A nanobody against a DUF4926 domain

The target is a DUF4926 domain-containing protein from a Rubrobacteraceae bacterium: MAQSVKKTGGYEAFDIVHLPEAVPDAGLEAGQPAVVDSVYDDGRGNTMLLAEISRQHEDPTVVLLDIEVKDDGTLKIVSYSTMSA

Our starting binder is a 125-residue nanobody: QVQLVESGGGSVQAGGSLRLSCAASGSTSGIIRLGWFRQAPGKEREGVAALDLPGGIAYYADSVKGRFTVSLDNAKNTVYLQMNSLKPEDTALYYCAARVGLDSSSVTKAWKRYWGQGTQVTVSA

Predicted starting complex, target first:
Amino acid sequence: MAQSVKKTGGYEAFDIVHLPEAVPDAGLEAGQPAVVDSVYDDGRGNTMLLAEISRQHEDPTVVLLDIEVKDDGTLKIVSYSTMSA
Amino acid sequence: QVQLVESGGGSVQAGGSLRLSCAASGSTSGIIRLGWFRQAPGKEREGVAALDLPGGIAYYADSVKGRFTVSLDNAKNTVYLQMNSLKPEDTALYYCAARVGLDSSSVTKAWKRYWGQGTQVTVSA
Repeated sequence: MAQSVKKTGGYEAFDIVHLPEAVPDAGLEAGQPAVVDSVYDDGRGNTMLLAEISRQHEDPTVVLLDIEVKDDGTLKIVSYSTMSA
Repeated sequence: QVQLVESGGGSVQAGGSLRLSCAASGSTSGIIRLGWFRQAPGKEREGVAALDLPGGIAYYADSVKGRFTVSLDNAKNTVYLQMNSLKPEDTALYYCAARVGLDSSSVTKAWKRYWGQGTQVTVSA
């Protein structure tokens, strides 16, 4: 039944994705929109999204999220990084 | 297309300093953010520092604030990461990355992050 891994996700840069879960330590809520910066392969055959949420008020911050696109099309936050001014 | 070439990695004792360089070439006029990422063995990649262009805000991970400084030499299209007071936990493969901007009038424009090949930084106790 196995054939070559089918392309999953179909994402491209500028797509909006919605977070599958909250990231409380970064102040992010489930369902919050993030902008896809790029789509990449993690070197292990997984399709990954690098997504971004920026806040420009008071304490400007950037949260970058690495999101795996699962074979069934669901999203999993693999990691995140917060950078602040 | 943007090409990034990293240099400056190496081995240093704790407390030491290193300066990483990342030279950008190709179609660089669309770059809106240049930055540094790192990945330690067994850990996920994390953002270290970034600089918005033009003339924008520098951003840092909490773990490096006060120790690392990101800067740009526009004449050379080169971003630098000055790393001072290095700690063993800074040991990682450091990547330069460029984020090419979104034209809000065209959703088909590639919003691309270009990556260098990485440069290893090793900090001994």

The site is mostly strand surface, with acidic target residues D37, E52 and D66 and nonpolar ones such as F14, V62 and M83. The nanobody meets it with all three CDR loops and part of its framework. Numbering is sequential along each chain, not by an antibody scheme. Every structure and binding outcome here comes from computation, not experiment. We compare each mutant with the parent sequence, meaning the best design so far.

1. Incorporating G55N+R99K+A110G is predicted to boost affinity. In CDR3, K99 keeps the arginine's salt bridges to target D37 and E52, though it loses the packing against E52. N55 in CDR2 now brushes target Q56, G110 only grazes target F14, and binder R33 slips off target V62. These shifts don't clearly explain the gain. All three substitutions carry forward.

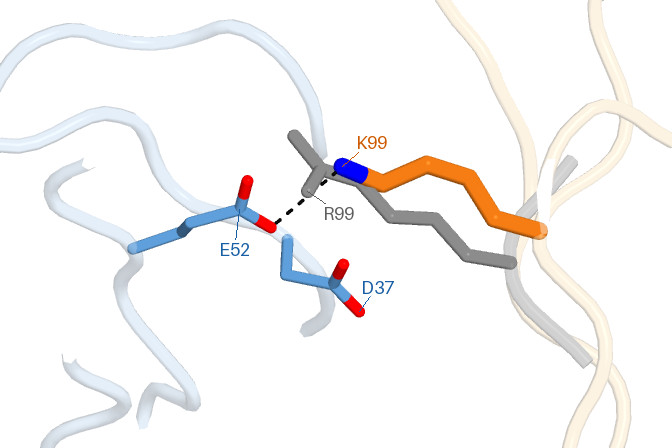
R99K beside target D37 and E52, with the old side chain gray, the new one orange and target residues blue. Dashes in these pictures mark polar contacts in a single prediction; the discussion ignores those that don't recur across predictions.

2. A58V+W111I+R113L yields a binder modelled to grip much more firmly than the parent sequence. In CDR3, I111 gives up tryptophan's packing on target F14, V35 and D37 and its hydrogen bond to the D37 backbone. L113 trades a salt bridge with D37 for packing, while binder K112 takes up that charge pairing and R33 regains target V62. V58 stays peripheral. Smaller side chains may let the loop settle better. This becomes the parent sequence.

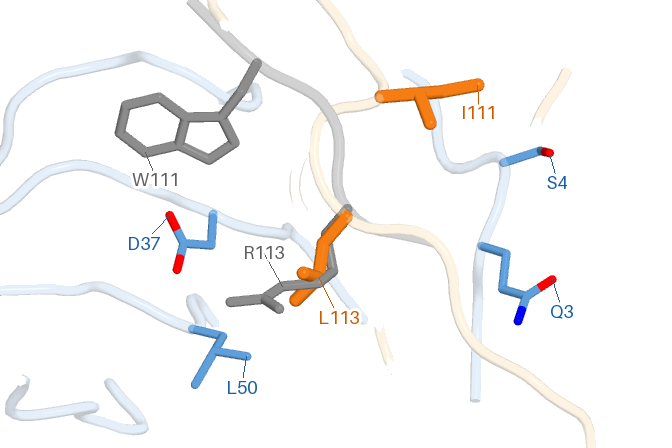
W111I and R113L near target D37 and L50, with the old binder laid onto the new pose.

3. With T108Y+K109R+G110R, we see a large loss of predicted affinity. Y108 gains only a faint touch on target F14, and neither arginine holds a contact, where their predecessors grazed target E12 and A13. Binder L102 and K112 both leave F14, and K112 stops packing against target D37. The added bulk may unsettle CDR3.

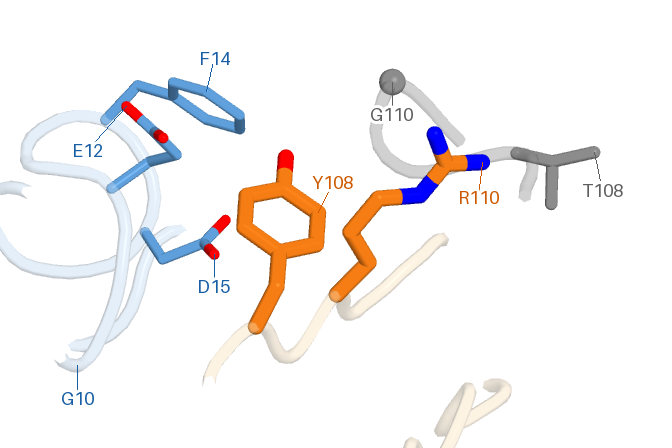
T108Y and G110R near target E12 and F14, with the old binder laid onto the new pose.

4. R33Y+I57F+Y59M is expected to weaken binding sharply, and the complex can no longer be placed reliably. In the parent sequence, R33 of CDR1 pairs with target E52, while in CDR2 I57 rests on target P60 and Y59 spans P60, T61, V62, M83 and S84. Tyrosine cannot supply arginine's charge, and methionine lacks a broad ring; either could matter.

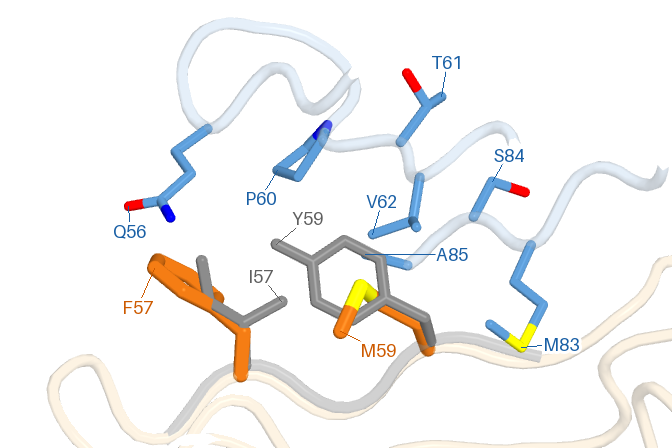
Y59M and I57F near target P60, V62 and M83, with the mutant laid onto the earlier pose.

5. Computed against the parent sequence, L53T+P54G+K109I comes out positive for binding. CDR2 positions 53 and 54 make no lasting contact before or after. I109 leaves target E12 to brush F14, and binder T108 and I111 now pack against that ring in place of L102 and K112. A nonpolar residue at 109 plausibly suits this aromatic neighborhood, though the CDR2 changes may contribute. We carry all three forward.

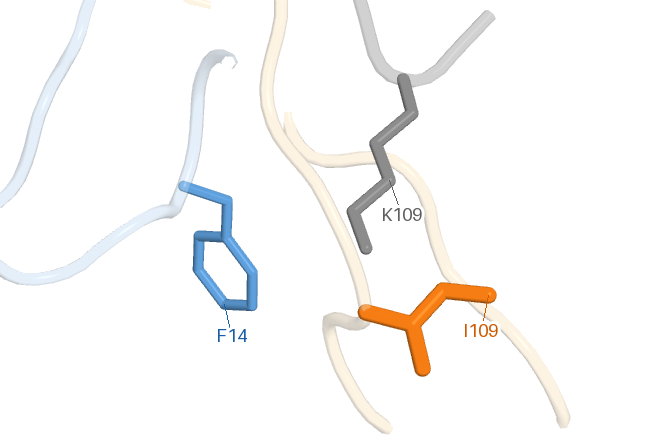
K109I beside target F14, with the old binder laid onto the new pose.

6. Predicted affinity after L34M+N55E+I109R stands below that of the parent sequence. Position 34 in CDR1 stays out of contact. E55 loses the hydrogen bond that N55 now makes to target Q56, and R109 and T108 both come away from target F14. Binder L113 shifts from target S38 to D37. The lost hydrogen bond and ring contacts are both plausible causes.

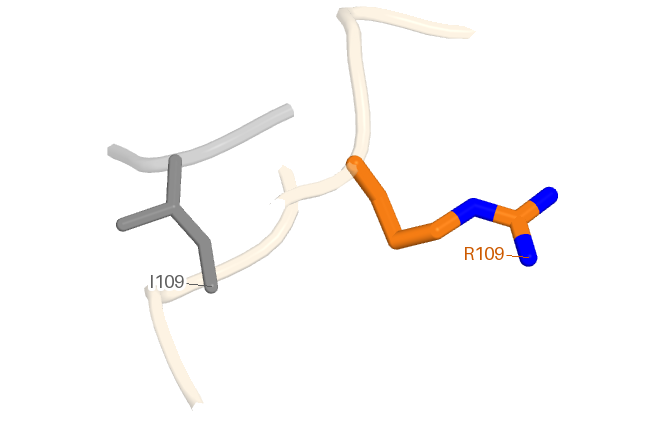
I109R, with the old binder laid onto the new pose and no target residue close enough to draw.

7. Incorporating A50Y+D52P+V58I is predicted to reduce affinity greatly, leaving no dependable binding geometry. Binder A50 sits against target M83, where a tyrosine may not fit. Binder D52 and V58 only skim the target, but proline could distort the CDR2 backbone.

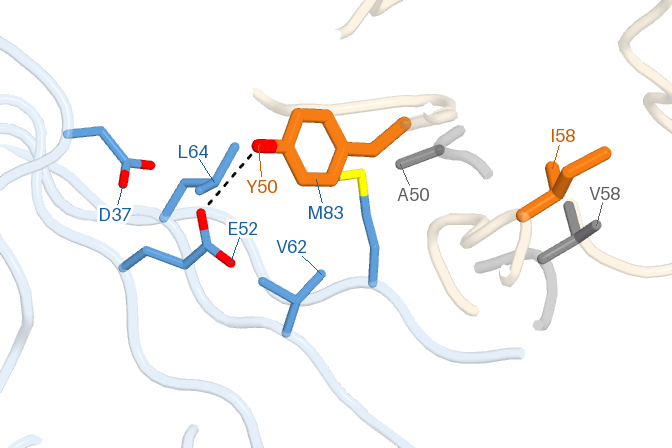
A50Y and V58I, shown with target V62, L64 and M83.

8. R33Q+T108V+I109N yields a binder predicted to hold far less firmly than the parent sequence, with its placement uncertain. Neutral glutamine cannot reproduce R33's salt bridge to target E52. The other substitutions alter residues touching target F14, so we cannot blame the charge alone.

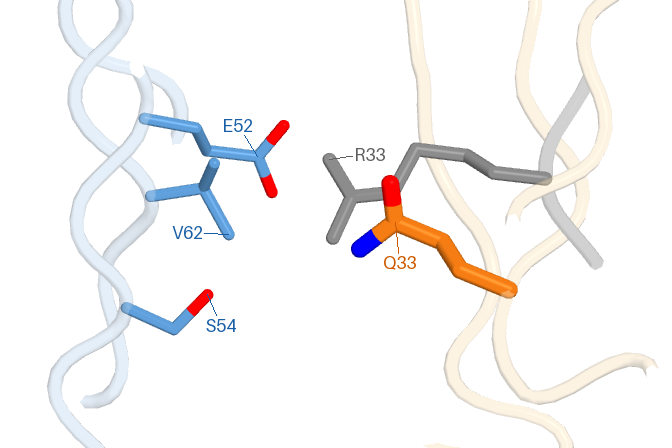
R33Q near target E52, S54 and V62.

9. R33N+N55D+I57V brings a steep drop in predicted affinity, and no trustworthy pose emerges. Asparagine lacks the charge and reach with which R33 engages target E52 and V62. Binder 55, the partner of target Q56, turns acidic, and valine offers target P60 less surface than isoleucine.

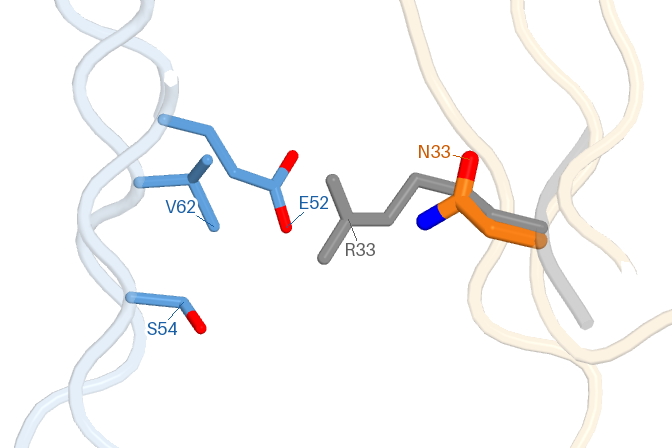
R33N near target E52, S54 and V62.

10. R33Y+Y59F+I111R is expected to weaken binding severely, again without a reliable complex. F59 keeps an aromatic ring, but the charge facing target E52 is gone. Arginine also replaces an isoleucine that by now nestles against target A13, F14 and D37, a partly nonpolar spot.

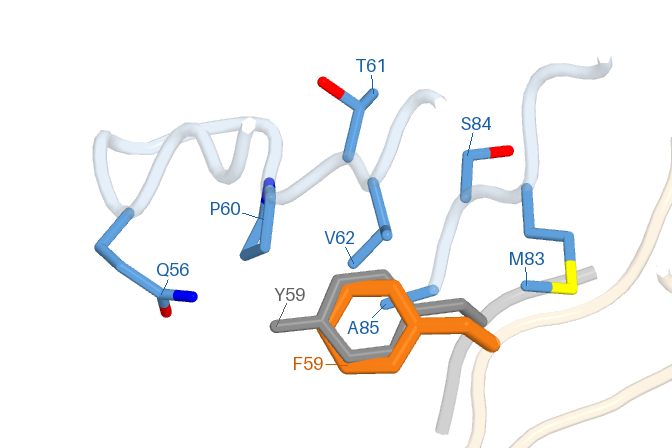
Y59F near target P60, V62, M83 and S84.

11. Computed against the parent sequence, R33G+D52S+I111D is strongly negative for binding, and its position on the target is unresolved. Glycine removes the side chain that pairs with target E52, while S52 alters only a marginal contact with target Q56. Aspartate at 111 would sit near target D37, where like charges should repel.

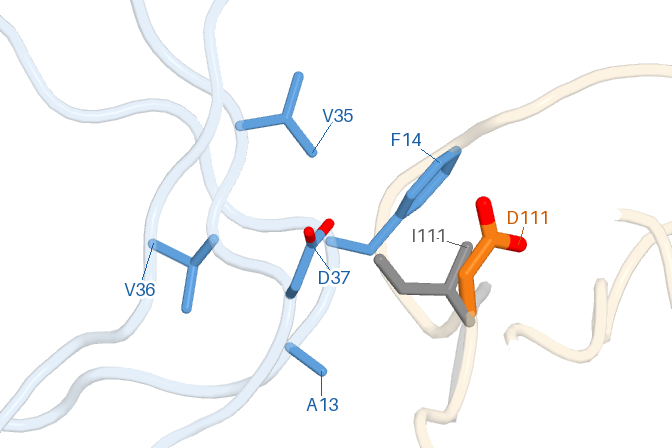
I111D near target A13, F14 and D37, with the mutant laid onto the earlier pose.

12. Modelled affinity after T108Y+I109R+I111T stands far below that of the parent sequence. All three positions lose touch with target F14. Y108 and R109 find no stable partner, and the smaller, more polar T111 merely skims target V35, V36 and D37. This suggests that covering the ring matters.

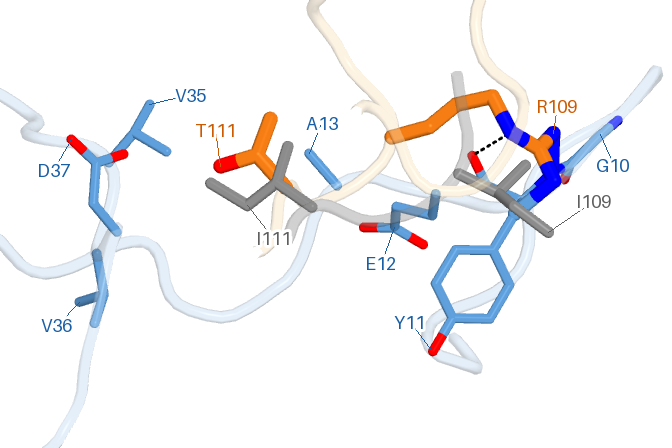
I111T and I109R, shown with target E12, A13, V35 and D37.

13. Incorporating T108E+I111T+L113N is predicted to cut affinity heavily. E108 leaves target F14, T111 loosens on A13, F14 and D37, and N113 only grazes target S38, where leucine sat snugly. Binder I109 moves closer to F14, but I57 loses target P60. More polar side chains seem to serve this surface poorly.

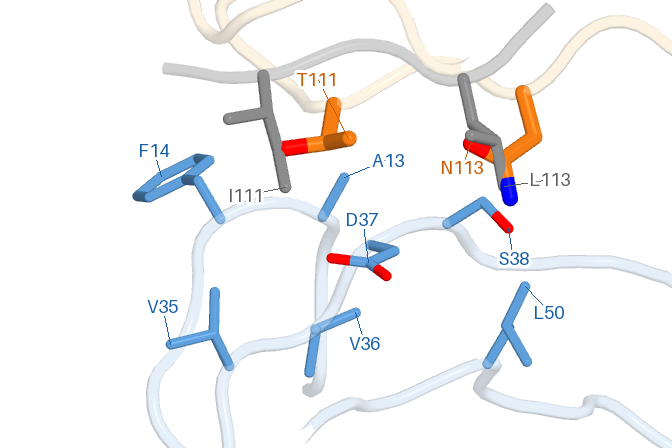
I111T and L113N near target F14, D37 and S38.

14. G110F+I111R+L113H yields a binder with a much weaker predicted grip than the parent sequence. F110 does lie against target F14, which glycine only grazed. But R111 abandons A13 and F14 without forming a salt bridge to target D37, and H113 loses target S38. The new aromatic contact apparently cannot compensate.

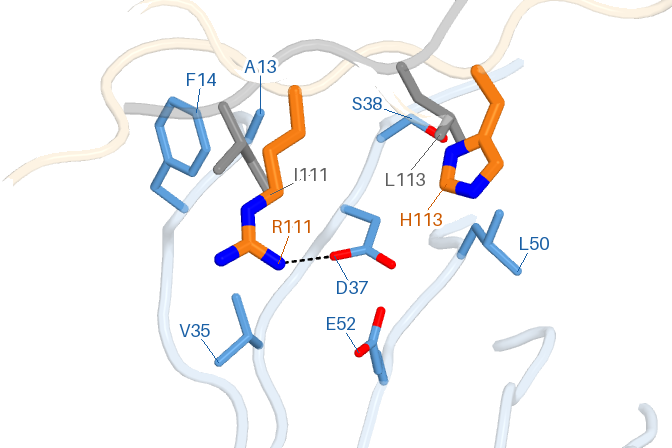
I111R and L113H near target F14, D37 and S38.

15. For I57L+Y59D+I111L, the predicted loss of affinity is large, and the docking is unreliable. The leucines keep nonpolar character but change the shapes facing target P60 and F14. The likelier problem is D59, a short, charged side chain replacing the ring that covers target P60, V62 and M83.

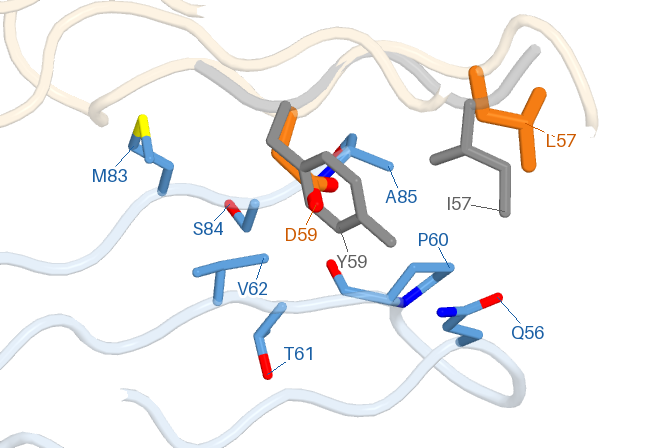
Y59D and I57L near target P60, V62 and M83, with the mutant laid onto the earlier pose.

16. V58L+Y59F+G110F is expected to weaken binding greatly. Yet F59 keeps all of tyrosine's target neighbors, L58 still skims target S84 and A85, and F110 grazes target F14 as glycine did. The contacts don't explain this result.

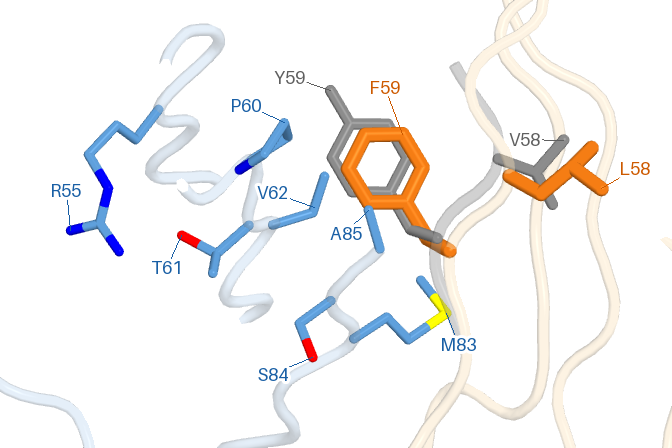
Y59F and V58L near target P60, M83, S84 and A85.

The best design overall is mutant 5, which combines L53T+P54G+G55N+A58V+R99K+K109I+A110G+W111I+R113L. It has a confidently modelled interface and far better predicted binding than the start: QVQLVESGGGSVQAGGSLRLSCAASGSTSGIIRLGWFRQAPGKEREGVAALDTGNGIVYYADSVKGRFTVSLDNAKNTVYLQMNSLKPEDTALYYCAAKVGLDSSSVTIGIKLYWGQGTQVTVSA

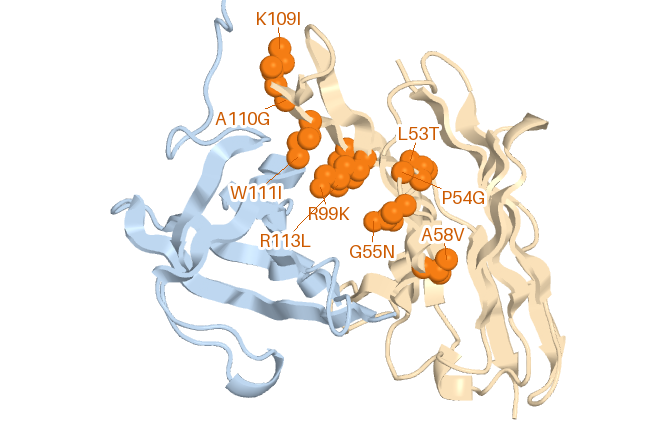
The final complex, target pale blue and binder pale orange, with side chains that differ from the start as orange spheres.

So what does this target want? Substitutions always come in groups here, so claims about single positions are inferences. The predictions favor positive charge facing the target's acids: binder R33 at E52, and K99 at both D37 and E52. Every mutant that replaces R33 loses its reliable pose.

They also favor broad coverage of target P60, V62 and M83 by binder Y59, flanked by I57 and a small A50, with N55 hydrogen bonding to target Q56. In CDR3, they prefer T108, I109 and I111 around target F14, a small residue at 110, and L113 against target S38. The framework contacts, including R45 with target D66, F37 with L64, and Y60 and K65 with S84, persist in the final design but are never varied.

The predictions argue against removing the charge at binder 33, replacing Y59 even with phenylalanine, enlarging 110, or putting charged residues at 108 through 111. Even beside target D37, they favor aliphatic side chains at 111 and 113 over polar ones.